User: The target is a Sulfuricurvum sp. response regulator, or one domain of it: MTKLILIVDDEQINREMIGSVLENAGYNVFKTGDARTAISTAMVYKEKICVILMDLVMPDNDGFLAITTIKSHRLTKLIPIMALTGSNDKKSVIKAMNAGADDYLTKPFDPDELISRVHVLCKISDFVKRWDVIAK
The starting minibinder has 72 residues: SLVEEMNKTLIKIAKSNDPDEKAELAKEAFKLAYKMIREAQSSKDPDDKEDAKELYEFLDEVMDIIEELLSQ

The predicted pose of the binder on its target:
Amino acid sequence: MTKLILIVDDEQINREMIGSVLENAGYNVFKTGDARTAISTAMVYKEKICVILMDLVMPDNDGFLAITTIKSHRLTKLIPIMALTGSNDKKSVIKAMNAGADDYLTKPFDPDELISRVHVLCKISDFVKRWDVIAK
Amino acid sequence: SLVEEMNKTLIKIAKSNDPDEKAELAKEAFKLAYKMIREAQSSKDPDDKEDAKELYEFLDEVMDIIEELLSQ
Repeated sequence: MTKLILIVDDEQINREMIGSVLENAGYNVFKTGDARTAISTAMVYKEKICVILMDLVMPDNDGFLAITTIKSHRLTKLIPIMALTGSNDKKSVIKAMNAGADDYLTKPFDPDELISRVHVLCKISDFVKRWDVIAK
Repeated sequence: SLVEEMNKTLIKIAKSNDPDEKAELAKEAFKLAYKMIREAQSSKDPDDKEDAKELYEFLDEVMDIIEELLSQ
């Protein structure tokens, strides 16, 4: 089964670039440009999404709200969220982690580093989901 | 819940660059796996071979993911 990554970034060029990197690595991607669509997509595809990549460089603090919302909901809170942030933006990193983000990556990033981190988080996500079925 | 604790622990192992910290977190993850297996056993038929196989496969998965995380 091919794993699904949710990409949340309001800039089309960024979404397409990240999506291409992950597609070439063998992942399916779902691309969205705003927090509201990201939240609804996470709820609809919660069983298939293994990682959410959340860009913090979006207007109106939408990325932080999306992280908080997804992490507050019983059905989506176990999906790992990796925040994507601008270089030297320590305030955004701290705020994202306080909102519930599991990891972060600064832009510009090495595509191989992105793939490696997504791979690990997807394995953890799959393990946790399978246990949730077994343990009931 | 135990599954939430396991999720957090595994992610901490993945993020750590300190081998000693990884080892301690791995011990915590195995401790959680034992608790999770015990809880699951209390709701399953101990004589059911499919239930026993399911729990054994879970333990194998815990071993596999921890080994991968430690090798990073």
What is the site like?

Expert: It includes a helical stretch of the target bearing hydrophobic Val120, Ile124, Phe127, Val128, Trp131 and Ile134 alongside Lys123 and Arg130. Nearby lie target Lys71, Lys77, Leu78, Pro80, Asp102 and Asp103. Every structure and outcome here is computed rather than measured. The starting design, our baseline until something beats it, has no reliable pose, so its contacts are unknown.

User: Say we engineer p.Glu68Gln into the binder's helix 3. Gain, loss, or no real change in binding?

Expert: A predicted loss. The mutation removes a negative charge, but the pose stays uncertain, leaving no contacts to explain why.

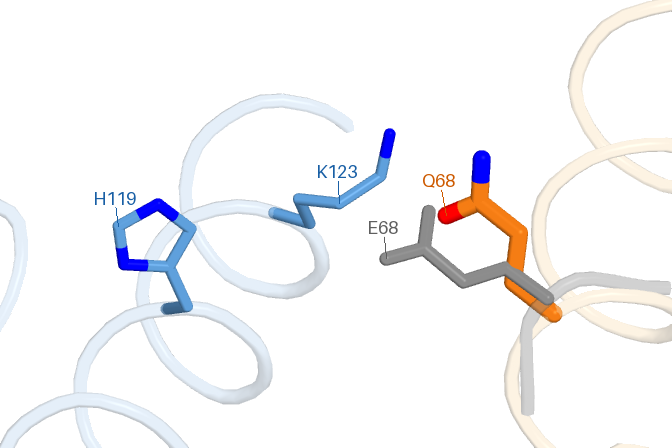
Here p.Glu68Gln appears with target His119 and Lys123 (old side chain gray, new orange, target residues blue). In every panel, a dashed line is a polar contact in that particular model; the text goes by what most predictions agree on, which may be fewer bonds.

User: True or false: p.Leu10Tyr + p.Ile65Val, in helices 1 and 3, binds less tightly than the baseline.

Expert: True, as modelled. One side chain becomes aromatic and the other shrinks, without a dependable pose emerging.

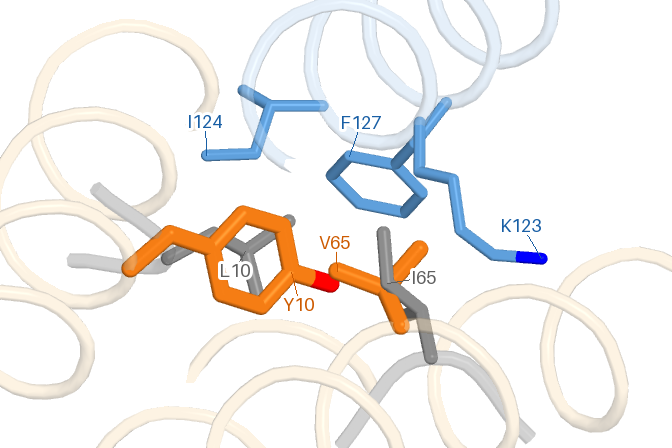
The mutations p.Leu10Tyr + p.Ile65Val appear with target Lys123, Ile124 and Phe127.

User: Is p.Leu10Trp + p.Ala14Thr + p.Phe58Ile, in the same two helices, a tighter or looser binder?

Expert: Looser, by prediction. Helix 1 gains bulk and helix 3 loses a ring, but the placement remains unresolved.

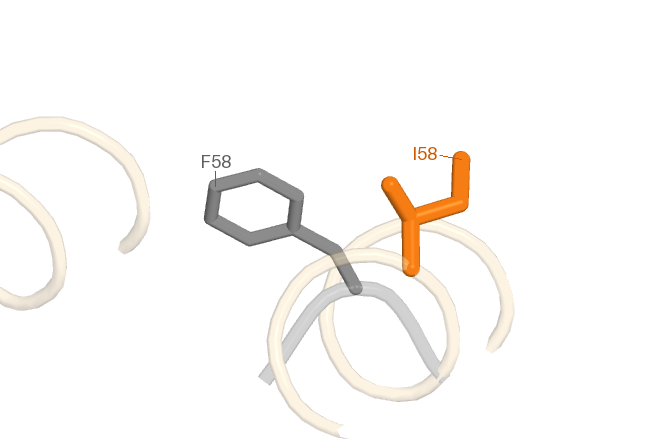
For p.Phe58Ile, the old binder overlays the new pose, with no target residue nearby.

User: Is p.Lys44Ser + p.Glu68Arg, in a loop and helix 3, likely to gain or lose affinity?

Expert: It is expected to lose affinity. One charge is removed and another reversed, with no trustworthy pose to interpret.

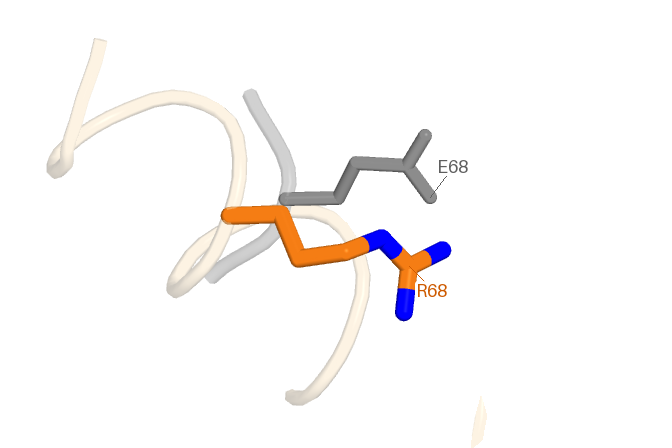
For p.Glu68Arg, the old binder overlays the new pose, with no target residue in range.

User: Say we pair a helix 2 mutation with the valine, as p.Met36Asn + p.Ile65Val. Gain or loss?

Expert: A predicted loss, again without a clear pose. Both mutations reduce hydrophobic surface, which may matter.

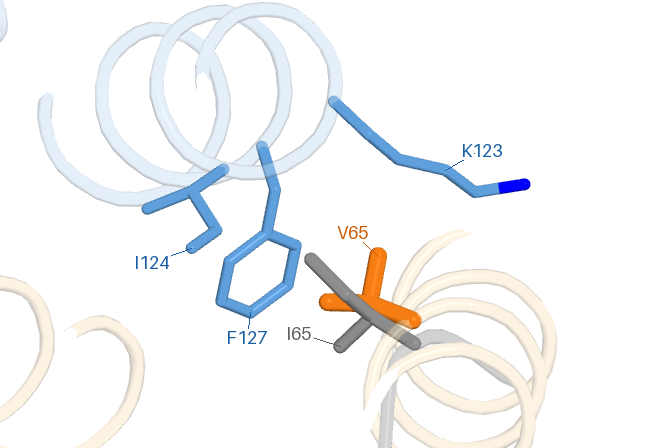
The mutation p.Ile65Val appears with target Lys123, Ile124 and Phe127.

User: True or false: p.Ile65Phe binds less tightly than the baseline.

Expert: False; it is predicted to bind far more tightly and becomes the baseline. A credible pose appears, with Phe65 against target Lys123, Ile124 and Phe127. The ring probably covers a hydrophobic patch that isoleucine and valine are too small to span.

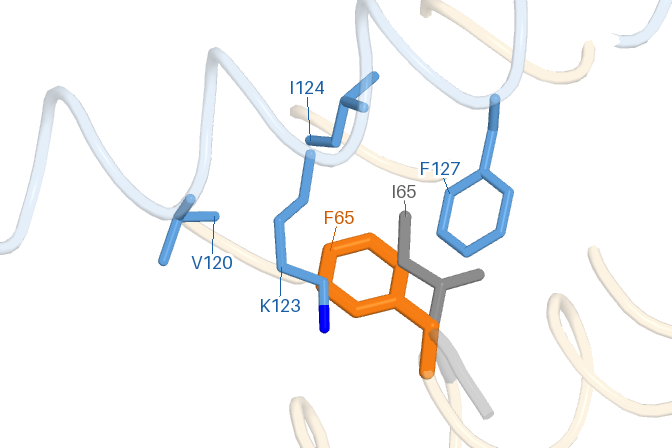
The mutation p.Ile65Phe appears with target Val120, Lys123, Ile124 and Phe127.

User: Binder Asn7 touches target Leu78 and Val128, Ala40 touches target Trp131, and Glu54 grazes target Ile134. Is p.Asn7Leu + p.Ala40Trp + p.Glu54Ile, one per helix, tighter or looser?

Expert: Far looser, as modelled. Those contacts persist and Trp40 adds target Ala135, but among other shifts, binder Val3 and Ile37 lose target Trp131. The bulky tryptophan may disturb packing there, though no mutation is isolated.

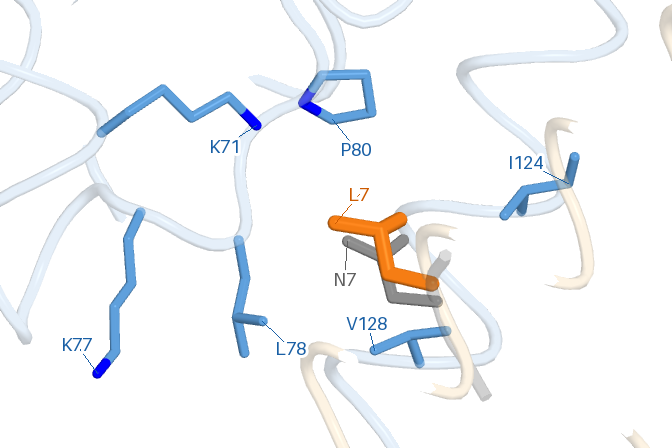
The mutation p.Asn7Leu appears with target Lys71, Lys77, Leu78, Pro80, Ile124 and Val128.

User: Binder Glu61, in helix 3, touches target Phe127 and forms a salt bridge with Arg130. Is p.Glu61Asp likely to gain or lose affinity?

Expert: It is expected to gain, and is carried forward. Asp61 keeps both interactions and also packs against Arg130, so the shorter acid may fit more snugly.

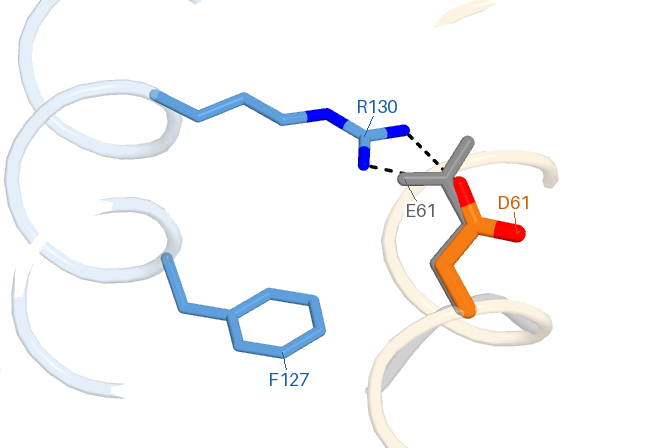
The mutation p.Glu61Asp appears with target Phe127 and Arg130.

User: In helix 1, Asn7 touches target Leu78 and Val128, while Lys15 touches target Asp103 and hydrogen-bonds to Asp102's backbone. Say we introduce p.Asn7Tyr + p.Lys15Arg. Gain or loss?

Expert: A predicted gain, and both join the baseline. Tyr7 keeps the old contacts, adds target Pro80, Asp102 and Ile124, and hydrogen-bonds to Lys71 and Asp102. Arg15 forms a salt bridge with target Asp103. Either mutation could be responsible.

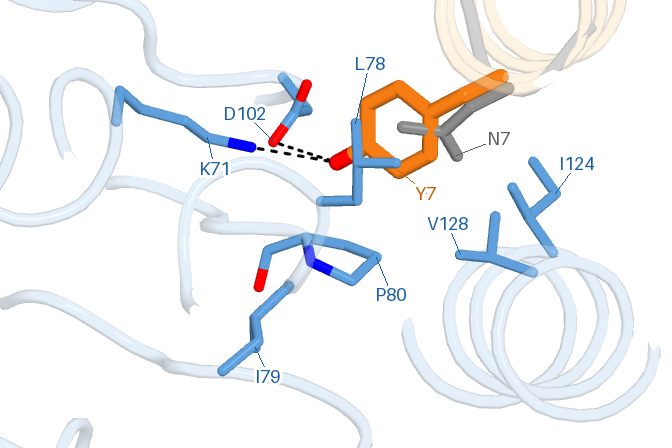
The mutation p.Asn7Tyr appears with target residues including Lys71, Leu78, Pro80 and Asp102.

User: Flanking that tyrosine, Val3 touches target Val128 and Trp131, and Ile11 touches target Asp102 and Ile124. True or false: p.Val3Leu + p.Tyr7Ile + p.Ile11Asn binds less tightly.

Expert: True, by prediction. Leu3 keeps valine's partners, but Ile7 loses both hydrogen bonds and retains only target Ile124 and Val128, while Asn11 merely brushes the surface. The cost probably lies at position 7, 11 or both.

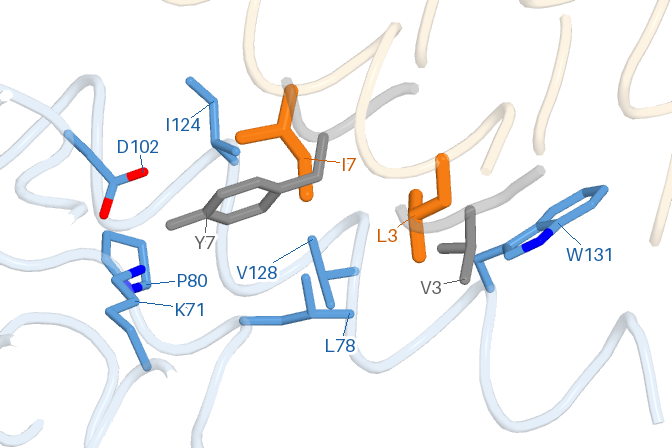
The mutations p.Val3Leu + p.Tyr7Ile appear with target residues including Lys71, Asp102, Val128 and Trp131.

User: Binder Asp61 touches target Phe127 and pairs with Arg130. Is p.Asp61Lys tighter or looser?

Expert: Looser, as computed. Lys61 makes no lasting contact, and binder Phe65 loses target Phe127. Unlike either acid, lysine cannot pair with arginine, which plausibly explains the drop.

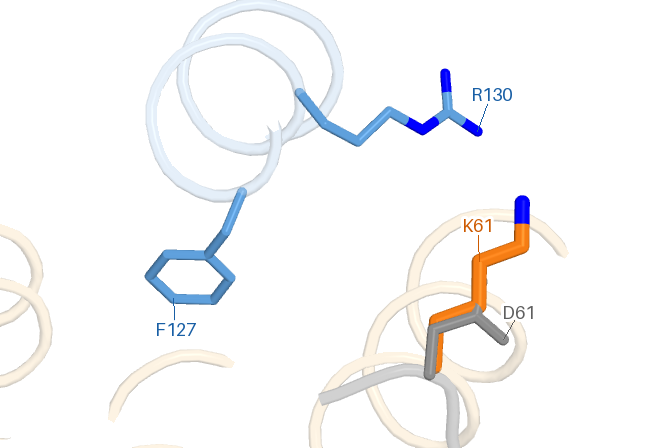
The mutation p.Asp61Lys appears with target Phe127 and Arg130.

User: Binder Phe58, in helix 3, nestles among target Phe127, Arg130, Trp131 and Ile134. Is p.Phe58Tyr likely to gain or lose affinity?

Expert: Likely neither; predicted affinity holds, and Phe58 stays. Tyrosine keeps those contacts and hydrogen-bonds to target Phe127's backbone, perhaps only repaying the cost of taking its hydroxyl out of water.

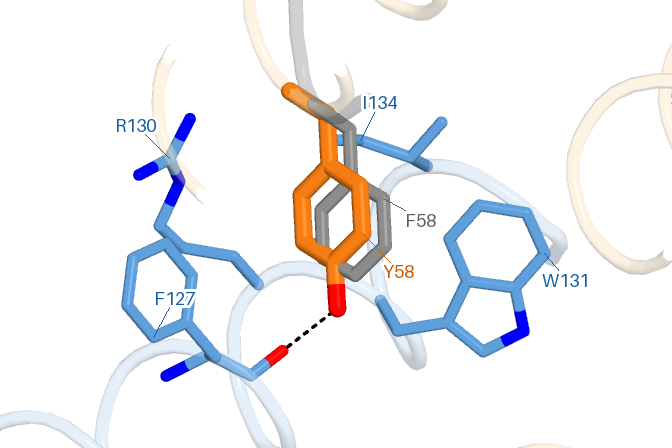
The mutation p.Phe58Tyr appears with target Phe127, Arg130, Trp131 and Ile134.

User: Binder Ala14, in helix 1, just reaches target Val120. Say we make p.Ala14Met. Gain, loss, or no real change?

Expert: No real change is predicted, so alanine stays. Met14 rests against target Asp103, Val120 and Leu121, but restraining its flexible side chain may offset the extra packing.

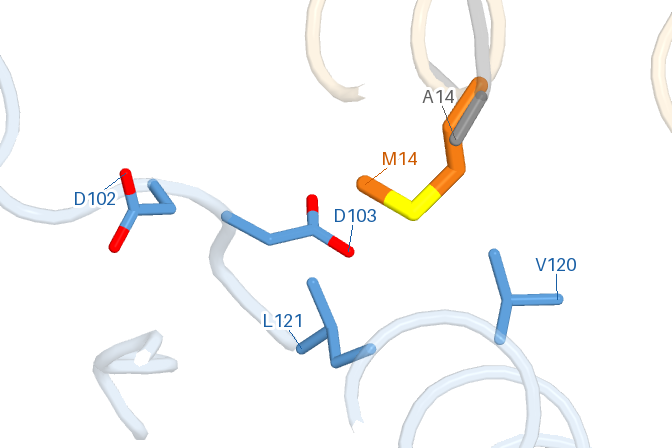
The mutation p.Ala14Met appears with target Asp102, Asp103, Val120 and Leu121.

User: Binder Arg15 has its salt bridge with target Asp103. True or false: p.Arg15Asn binds less tightly.

Expert: False; modelled binding is roughly equal, and Arg15 stays. Asn15 hydrogen-bonds to target Asp102's backbone instead, suggesting that the salt bridge is dispensable.

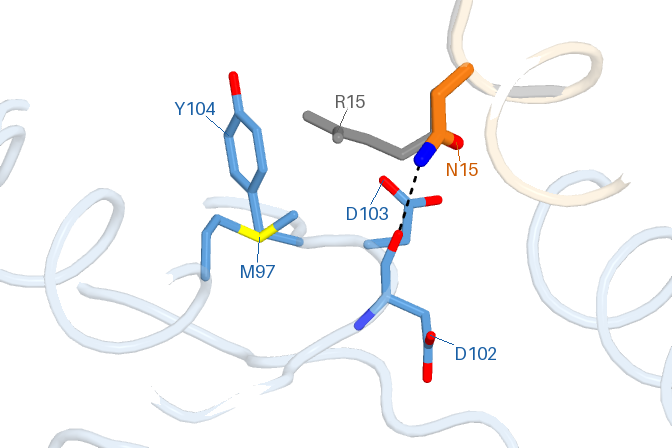
The mutation p.Arg15Asn appears with target Met97, Asp102, Asp103 and Tyr104.

User: Binder Tyr7 hydrogen-bonds to target Lys71 and Asp102 amid Leu78, Pro80, Ile124 and Val128. Is p.Tyr7Asp tighter or looser?

Expert: Far looser, by prediction. Asp7 has no stable contact, and the binder adopts a different pose. A short acid probably suits neither the hydrophobic surface nor the like charge of target Asp102.

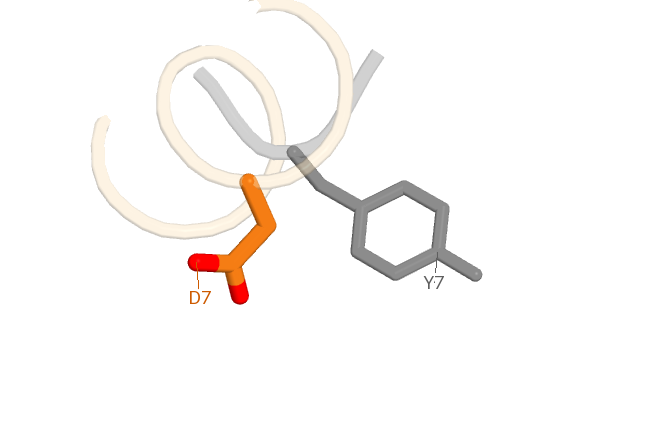
For p.Tyr7Asp, the old binder overlays the new pose, with no target residue nearby.

User: Binder Val3 touches target Val128 and Trp131. In helix 2, Glu28 has no consistent partner and Ile37 touches target Trp131. Is p.Val3Leu + p.Glu28Lys + p.Ile37Val likely to gain or lose affinity?

Expert: It is expected to gain, and all three are kept. Leu3 adds target Leu78, while contacts at 28 and 37 are unchanged. Leucine's reach may help, but it also appears in a losing variant and is never tested alone.

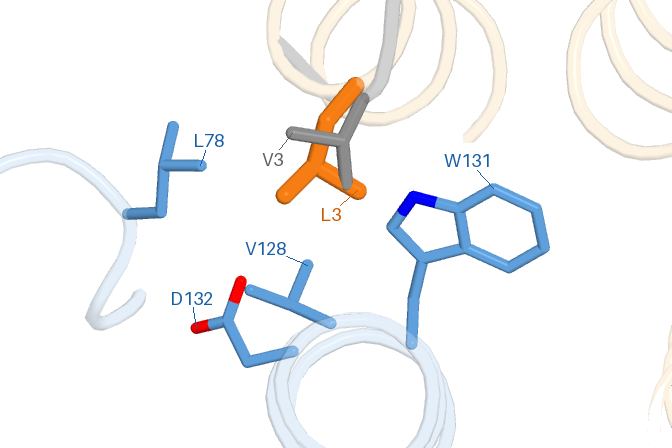
The mutation p.Val3Leu appears with target Leu78, Val128, Trp131 and Asp132.

User: In helix 3, Glu50 lacks a regular contact, Glu57 skims target Arg130, and Val62 touches target Phe127. Say we build p.Glu50Lys + p.Glu57Asp + p.Val62Leu. Gain, loss, or no real change?

Expert: No real change is predicted, so the baseline stands. All three positions contact the target as before, which may be why, although binder Val37 loses target Trp131.

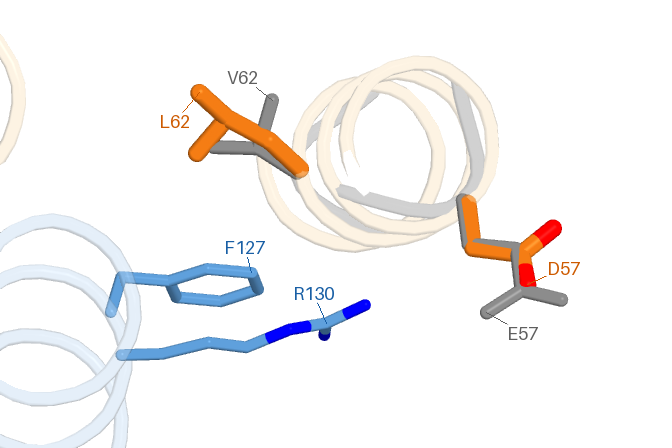
The mutations p.Glu57Asp + p.Val62Leu appear with target Phe127 and Arg130.

User: Which design is best overall?

Expert: The one carrying p.Val3Leu + p.Asn7Tyr + p.Lys15Arg + p.Glu28Lys + p.Ile37Val + p.Glu61Asp + p.Ile65Phe. Its interface is confidently modelled, and its predicted binding is far better than at the start.

Its sequence is: SLLEEMYKTLIKIARSNDPDEKAELAKKAFKLAYKMVREAQSSKDPDDKEDAKELYEFLDDVMDFIEELLSQ

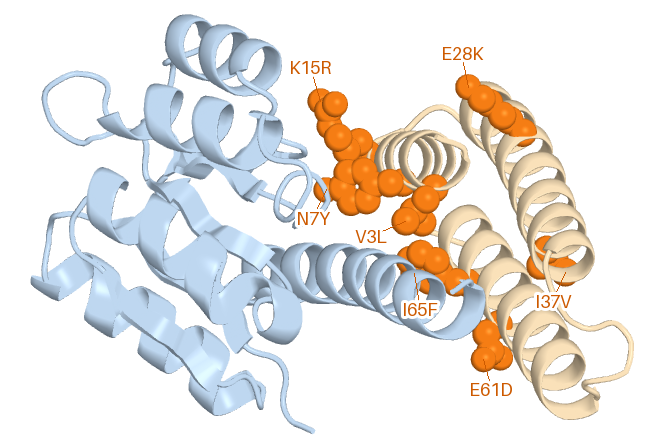
The whole complex shows the target in pale blue, the binder in pale orange and the mutated side chains as orange spheres.

User: What does this target want from a binder?

Expert: The predictions favor hydrophobic cover for its helical stretch, chiefly from binder helices 1 and 3. Phenylalanine at 65, against target Lys123, Ile124 and Phe127, gives the largest gain. Tyrosine at 7 combines ring packing with hydrogen bonds to target Lys71 and Asp102, while position 58 accepts phenylalanine or tyrosine. In the model, binder Leu3, Met36, Val37, Ala40 and Leu55 surround target Trp131, and binder Leu10 and Ile11 meet target Ile124.

They also favor an acid at 61, preferably aspartate, opposite target Arg130, whereas positions 14 and 15 look tolerant. They disfavor aspartate at 7 and lysine at 61. Less certainly, because these mutations come in combinations, they argue against bulk at 40, a polar residue at 11 and a smaller side chain at 65.